# Substitutions in a minibinder against a YafQ family toxin

The target is a type II toxin-antitoxin system YafQ family toxin from Gammaproteobacteria.

Target sequence: MKNKLRILKPSNQFKRDLKKYLTETISSDYLVVMSCLLKDEIIPEKYRDHALTGDLKGCRDCHIKPDLVLIYRDTGERIELLRLGSHSELF

Starting binder sequence: QRRRRSRRRRRRILAILRLLRRQWRHRKSIAREIVKQQGGSAEVFEELLEIIERLIQFIMDIFLEEVEDEEDEDDEEEEEEEDQ

Modelled complex:
Amino acid sequence: MKNKLRILKPSNQFKRDLKKYLTETISSDYLVVMSCLLKDEIIPEKYRDHALTGDLKGCRDCHIKPDLVLIYRDTGERIELLRLGSHSELF
Amino acid sequence: QRRRRSRRRRRRILAILRLLRRQWRHRKSIAREIVKQQGGSAEVFEELLEIIERLIQFIMDIFLEEVEDEEDEDDEEEEEEEDQ
């Protein structure tokens, strides 16, 4: 094993969000995005990963699917998973 | 209302564990399909397998934590809209 995977640290709110969207976590889109985060690789452009501003400064927004948004924070060695849900739920 | 909500949550958790077990069973096919789309070597395939296994365990740990906490999560006040 050459590379060390990063640590996923779910917030309590992310855990609650995940229960609502669990069937989405078996999709290839979810697996690809999470794989990139774990390996510290660039997320493909189709998922529109980008930095957030304002109150969510320091967080990133990734569209696993057009209406399935992941909000997370990249601290270097850890990925803090903050929210998962539709755009209207999160914003 | 508390018992109904707890029983519904437990049933949901069991269904989720069944789905994760199924995903675990098919993890090689999932990894193979991703490698086929992106291209890659046997090394990439093995790496994806480890990642998929880690992600399944990550989700499983979250739901096992929920089972242990079910006694403490009383949302009896909430207006549960039971559609018949």
């Amino acid at each position: 094993m050459k590379n060390k995977l990063r640590i996923l640290k779910p917030s309590n709110q992310f855990k609650r969000d995940l229960k609502k969207y669990l069937t989405e976590t078996i999709s290839s889109d979810y697996l690809v995005v999470m794989s990139c985060l774990l390996k510290d690789e660039i997320i493909p452009e189709k998922y529109r990963d980008h930095a957030l501003t304002g109150d969510l400064k320091g967080c990133r927004d990734c569209h696993i699917k057009p209406d399935l948004v992941l909000i997370y924070r990249d601290t270097g060695e850890r990925i803090e998973l903050l929210r998962l849900g539709s755009h209207s739920e999160l914003f | 209302q508390r018992r109904r909500r707890s029983r519904r949550r437990r049933r949901r958790i069991l269904a989720i564990l069944r789905l994760l077990r199924r995903q675990w069973r098919h993890r090689k096919s999932i990894a193979r399909e991703i490698v086929k789309q992106q291209g890659g070597s046997a090394e990439v395939f093995e790496e994806l397998l480890e990642i998929i296994e880690r992600l399944i365990q990550f989700i499983m740990d979250i739901f096992l934590e929920e089972v242990e906490d079910e006694e403490d999560e009383d949302d009896e006040e909430e207006e549960e809209e039971e559609d018949q």

All structures and binding effects described here are computed, not measured.

## R27→L

R27→L, in binder helix 1, is predicted to be beneficial. The arginine has no stable contact, whereas leucine lightly touches target T25, I26, S27 and L31. Binder H26 and I30 also settle against target I26, with I30 reaching S27, although binder I16 leaves target L22 and binder I59 leaves T25. An uncharged side chain probably lets helix 1 lie more comfortably against this partly hydrophobic patch. The variant becomes the running best.

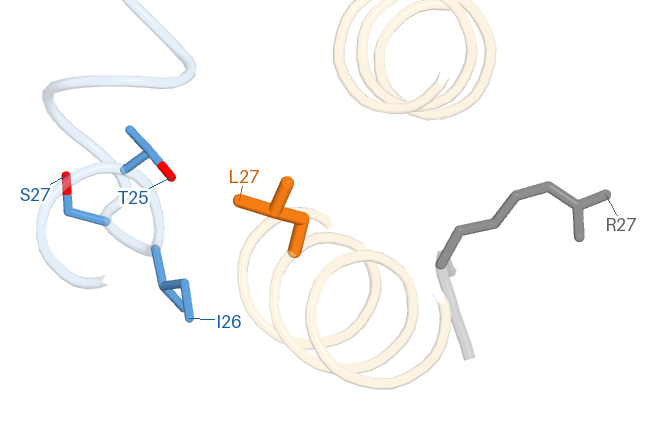
R27→L near target T25, I26 and S27, with the old binder superposed on the new pose, the old side chain gray, the new one orange and target residues blue. Dashes in these pictures mark polar contacts in a single prediction; a bond that most other predictions lack is treated as absent in the text.

## M60→L and E66→N

With M60→L and E66→N, both in helix 2, predicted affinity falls sharply. Binder position 60 makes no lasting contact as either residue. N66 still rests against target K19 but lacks the glutamate's salt bridge. That loss is the visible change, yet it cannot be separated from an indirect effect of M60→L. Neither substitution is kept.

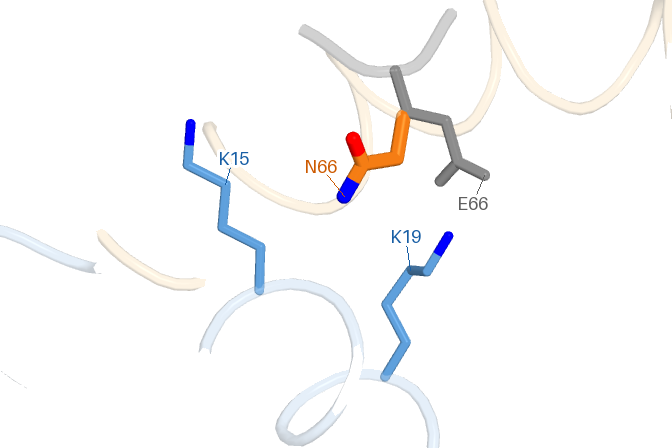
E66→N beside target K15 and K19.

## A31→F, E47→V and F58→M

Combining A31→F in helix 1 with E47→V and F58→M in helix 2 is predicted to be strongly deleterious, and the complex cannot be modelled reliably. In the running best, binder A31 grazes target L31, E47 forms a salt bridge with target K39, and F58 lies against target L8, P10, F14 and L81. Added bulk, a lost charge or removal of the ring from its hydrophobic site could each be responsible. The variant is discarded.

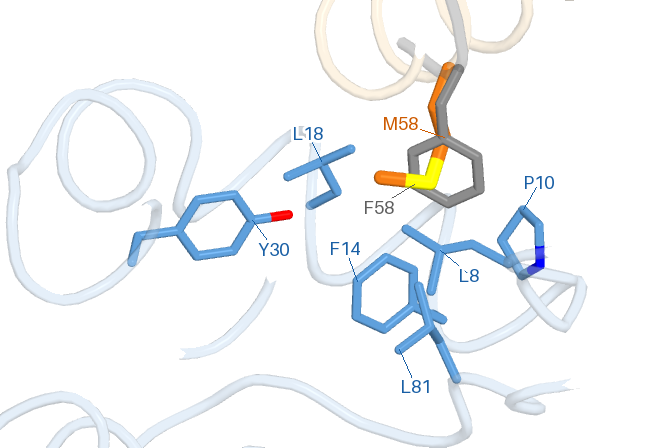
F58→M among target L8, P10, F14, L18, Y30 and L81.

## I59→Q

On its own, I59→Q in helix 2 is predicted to be neutral. Isoleucine contacts target L22; glutamine instead meets L18 and hydrogen bonds to Y30. The polar interaction appears to compensate for the hydrophobic contact given up. The running best is unchanged.

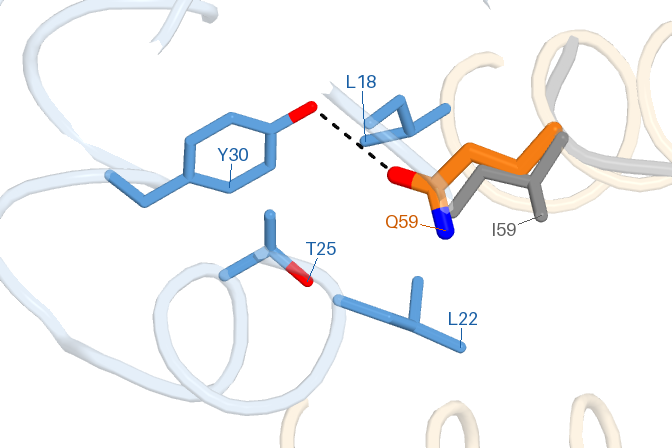
I59→Q with target L18, L22, T25 and Y30.

## L27→V and L48→R

Predicted affinity is much lower with L27→V in helix 1 and L48→R in helix 2, and no dependable binding mode emerges. Both binder leucines touch target L31 in the running best, with L27 also skimming T25, I26 and S27. Valine has less reach, and arginine brings a charge to a hydrophobic contact, so either may disturb this patch. Both leucines stay.

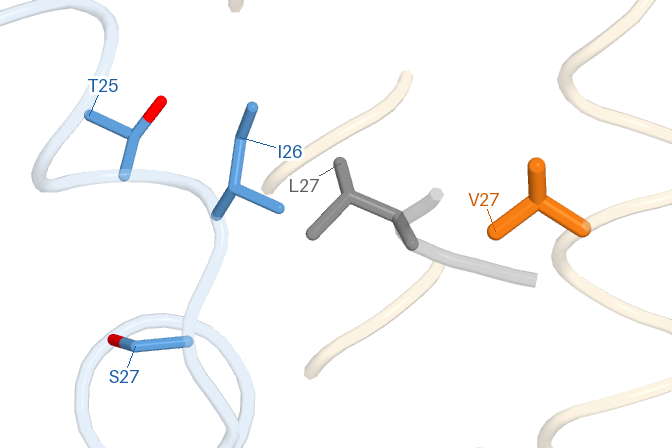
L27→V near target T25, I26 and S27, with the variant superposed on the earlier design's pose.

## A31→P and L55→I

A31→P in helix 1, paired with L55→I in helix 2, is expected to hurt severely, leaving the binder's placement uncertain. Proline, replacing the alanine next to target L31, tends to disrupt helices. Isoleucine branches closer to the backbone than leucine and may not reproduce the fit of binder L55 against target M34 and L38. The pair is dropped.

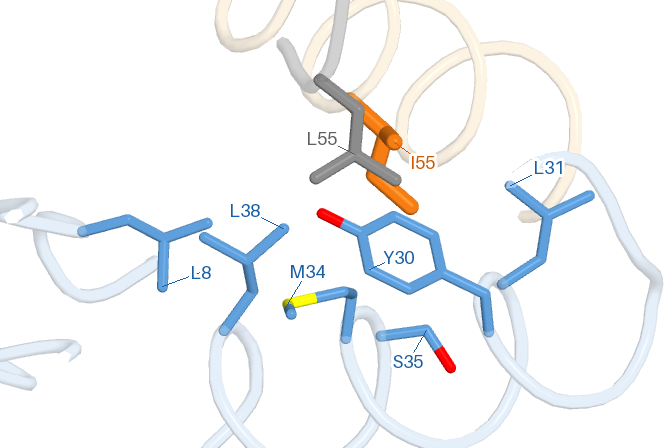
L55→I surrounded by target L8, Y30, L31, M34, S35 and L38.

## L48→A, I51→L and E66→Q

The helix 2 substitutions L48→A, I51→L and E66→Q are predicted to be very harmful, and the modelled complex is unreliable. Beforehand, binder L48 contacts target L31, I51 nestles among target L5, S35, L38 and K39, and E66 pairs with target K19. The variant shortens one hydrophobic side chain, reshapes another and removes a charge, with no way to apportion the damage. It is not retained.

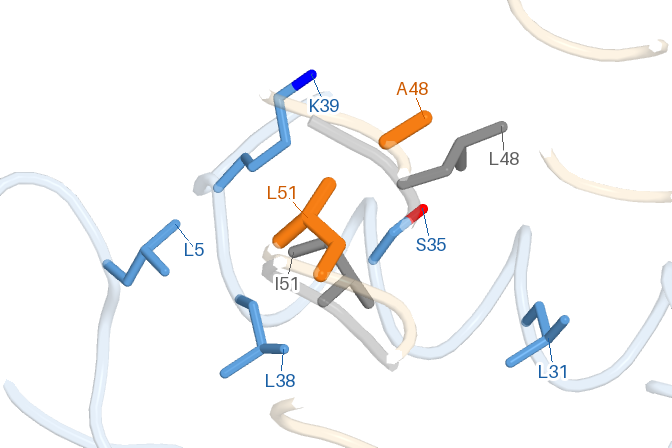
I51→L and L48→A with target L5, L31, S35, L38 and K39.

## I34→R, F63→M and E66→F

Predicted affinity falls when I34→R in helix 1 accompanies F63→M and E66→F in helix 2. Binder position 34 exchanges contact with target S28 for a glancing touch on V32. M63 preserves contact with target K19 and L22, while F66 spreads over K15, R16 and K19 without a salt bridge. Elsewhere, binder I62 gains target L18 and E65 lies closer against K15, but binder I30 loses target I26. The added contacts apparently fail to offset the losses, and the running best stands.

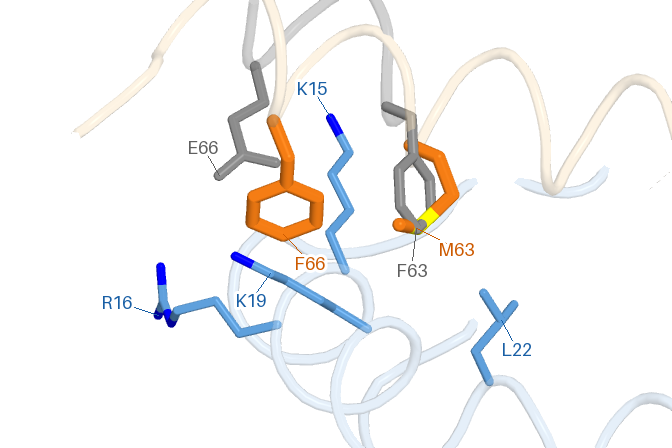
E66→F and F63→M facing target K15, R16, K19 and L22.

## A31→T, I59→M and I62→L

A31→T in helix 1, with I59→M and I62→L in helix 2, is predicted to be highly deleterious. The original binder residues touch target L31, L22, and P10 with K15, respectively; the variant's contacts cannot be assigned with confidence. Every replacement so far of binder A31 accompanies a large decline, which suggests limited room there, though none is tested alone. Nothing is carried forward.

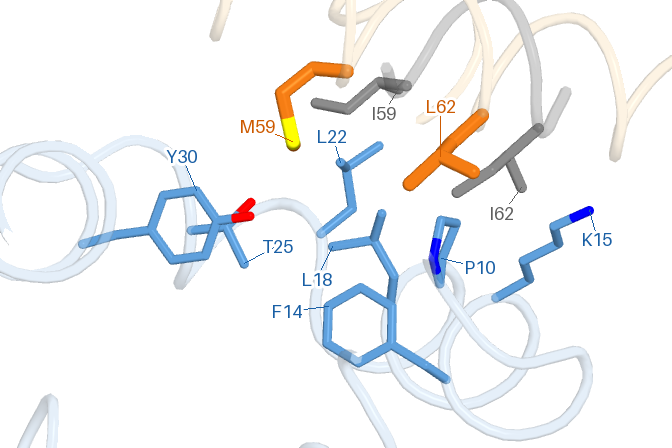
I62→L and I59→M near target P10, F14, K15, L18, L22, T25 and Y30.

## E47→M and E50→A

Together, E47→M and E50→A in helix 2 are expected to hurt considerably. M47 touches target M1 in place of the salt bridge to K39, and A50 gives up a faint contact with target L5. Binder H26 and I30 also leave target I26, and binder R54 loses its hydrogen bond to the backbone of target R6. Acidic residues may help position the whole binder. Both glutamates are retained.

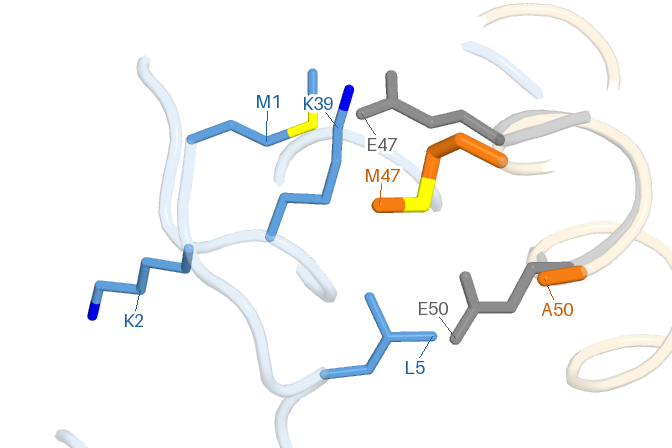
E47→M and E50→A beside target M1, K2, L5 and K39.

## L55→V, F63→W and E66→R

With L55→V, F63→W and E66→R in helix 2, predicted affinity is far lower and the binding mode is unresolved. Valine shortens the side chain against target M34 and L38, tryptophan enlarges the one against K19 and L22, and arginine puts a positive charge where glutamate pairs with K19. Poor fit and repulsion are both plausible, and the variant is set aside.

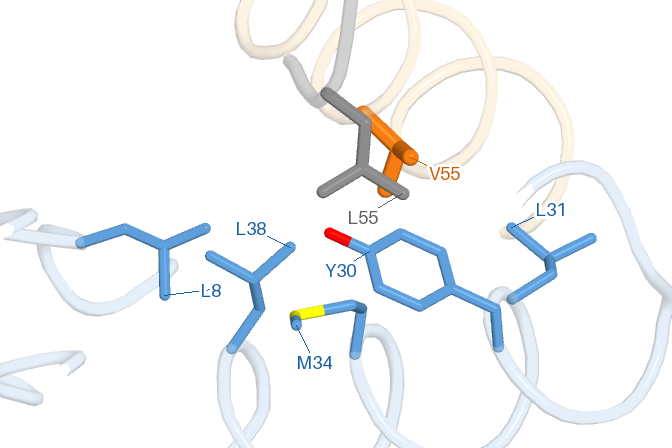
L55→V with target L8, Y30, L31, M34 and L38.

## H26→V, I52→L and R54→Q

H26→V in helix 1, alongside I52→L and R54→Q in helix 2, is predicted to be markedly harmful. V26 maintains contact with target I26, but L52 loses target L31. Q54 keeps target L5 while losing L38 and the hydrogen bond to the R6 backbone, and binder I51 also parts from L38. Looser packing along helix 2 is a likely contributor. The running best is unchanged.

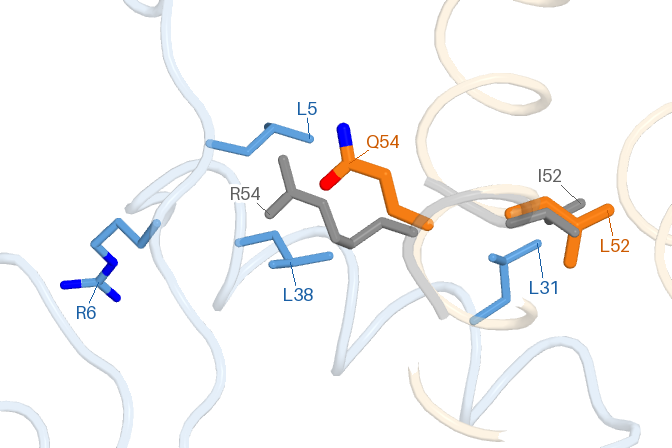
R54→Q and I52→L near target L5, R6, L31 and L38.

## H26→Y, E47→I and E50→K

Predicted affinity falls steeply with H26→Y in helix 1 and E47→I and E50→K in helix 2. Y26 still meets target I26, I47 only brushes target K39, and K50 loses the light touch on target L5. Binder I30 and I51 leave target I26 and L38, respectively. The repeated declines when binder E47 becomes hydrophobic suggest that its salt bridge matters, although other substitutions are always present. The variant is rejected.

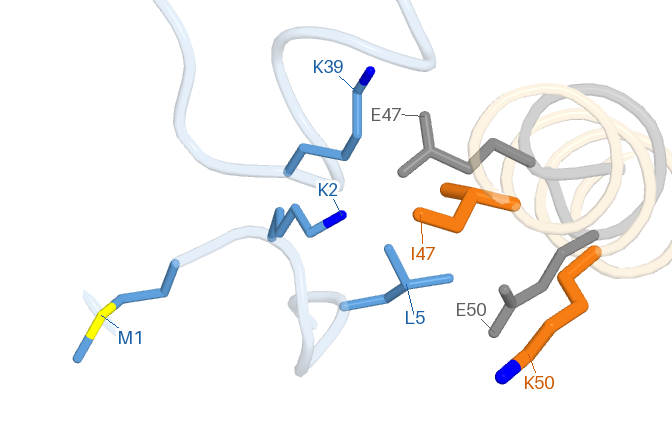
E47→I and E50→K beside target M1, K2, L5 and K39.

## Q23→I, I59→Q and E71→L

The combination of Q23→I in helix 1 with I59→Q and E71→L in helix 2 is predicted to be helpful. I23 retains contact with target L22 and I26, which suit a hydrophobic partner, while giving up a hydrogen bond to T25. Q59 again trades target L22 for a hydrogen bond to Y30, and position 71 has no persistent contact before or after. Because I59→Q alone is predicted to be neutral, the gain probably involves at least one of the others. All three enter the running best.

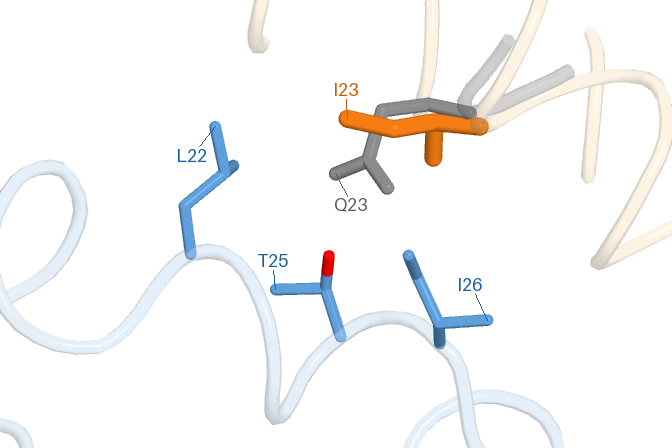
Q23→I against target L22, T25 and I26.

## H26→A, F63→L and E66→N

Predicted affinity rises with H26→A in helix 1 and F63→L and E66→N in helix 2. A26 only skims target I26, L63 keeps L22 but releases K19, and N66 loses both contact and salt bridge with K19. Meanwhile, binder I62 gains target F14 and L18, and binder E65 lies against K15. Smaller side chains may allow helix 2 to seat more closely. The earlier decline with E66→N therefore seems to reflect M60→L or the surrounding sequence. This variant becomes the running best.

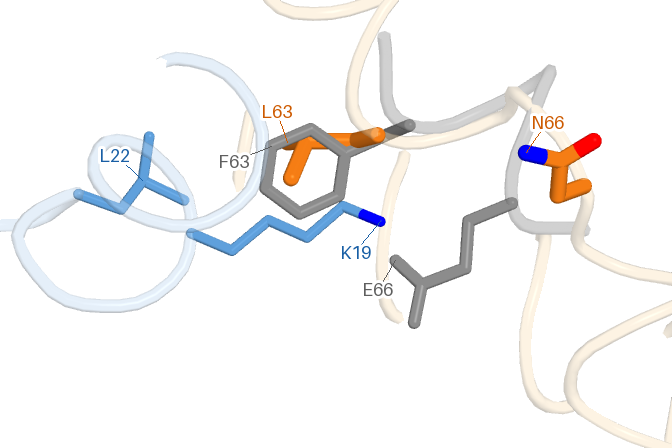
F63→L and E66→N near target K19 and L22.

## I62→T and D69→L

I62→T and D69→L in helix 2 are expected to help. Threonine, branched like isoleucine but smaller, keeps target P10, K15 and L18 and loses F14. L69 reaches target N12, where aspartate has no stable partner. Binder Q59, L63 and N66 add contacts with target Y30, L18 and K15, respectively. The gain may come from this longer, closer fit along the target helix, and both substitutions are carried forward.

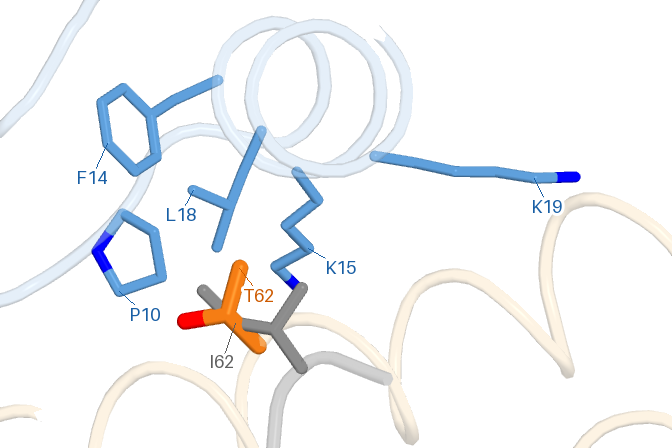
I62→T among target P10, F14, K15, L18 and K19.

## A26→L, R54→K and E65→M

With A26→L in helix 1 and R54→K and E65→M in helix 2, predicted affinity is lower. L26 still contacts target I26. K54 retains target L5 and L38 but not the hydrogen bond to the R6 backbone, and M65 touches K15 without a salt bridge. Binder Q59 loses packing against target Y30, L69 leaves N12, and binder R12 approaches the like-charged target K19. A new hydrogen bond from binder N66 to the target K15 backbone apparently does not compensate. The running best stands.

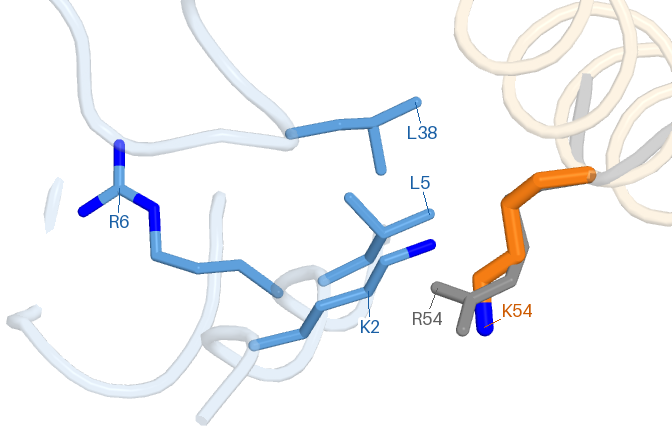
R54→K with target K2, L5, R6 and L38.

## I23→L, R54→Y and T62→Y

I23→L in helix 1, with R54→Y and T62→Y in helix 2, is predicted to be strongly deleterious. L23 keeps target I26 but loses L22, and Y62 keeps P10 and K15 but loses L18. Binder A26 leaves target I26, and Q59 loses packing with T25 and Y30. Y54 preserves the arginine's contacts and adds packing and a backbone hydrogen bond with target L8, so its contacts do not explain the decline. The bulky Y62 may displace its neighbours. The variant is not kept.

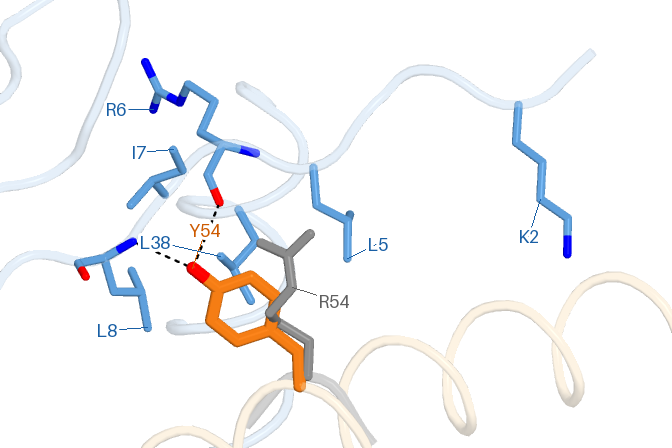
R54→Y near target K2, L5, R6, I7, L8 and L38.

## Final design

The best design overall is the variant that introduces I62→T and D69→L. It also carries Q23→I, H26→A, R27→L, I59→Q, F63→L, E66→N and E71→L. Its predicted affinity is much higher than that of the starting binder, and its interface is modelled with confidence.

Final binder sequence: QRRRRSRRRRRRILAILRLLRRIWRALKSIAREIVKQQGGSAEVFEELLEIIERLIQFQMDTLLENVELELDEDDEEEEEEEDQ

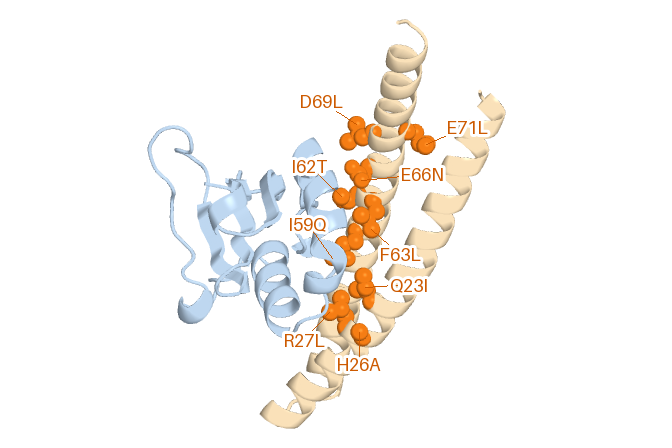
The final complex, with the target pale blue, the binder pale orange and side chains that differ from the start as orange spheres.

## What the predictions favor

The predictions favor a hydrophobic face on binder helix 2: F58 against target L8, P10, F14 and L81, L55 against M34 and L38, I51 against L5, S35, L38 and K39, and I52 against L31. On helix 1, they favor nonpolar residues at 23, 26, 27 and 30, facing the target surface from L22 to S28. Modest side chains, binder T62, L63 and N66, suit the target helix around K15 and L18, with binder L69 extending to N12.

Polar interactions complete the modelled interface. Binder E47, E65 and E70 pair with target K39, K15 and K19, respectively, while binder R54 hydrogen bonds to the target R6 backbone and Q59 to Y30. An acidic residue at binder position 66 appears dispensable.

The predictions disfavor replacing binder A31, L48 or R54, removing the charge at 47, introducing a β-branched residue at 55, and placing a bulky ring at 62. These cautions come from combined substitutions, so the contribution of each position remains an inference.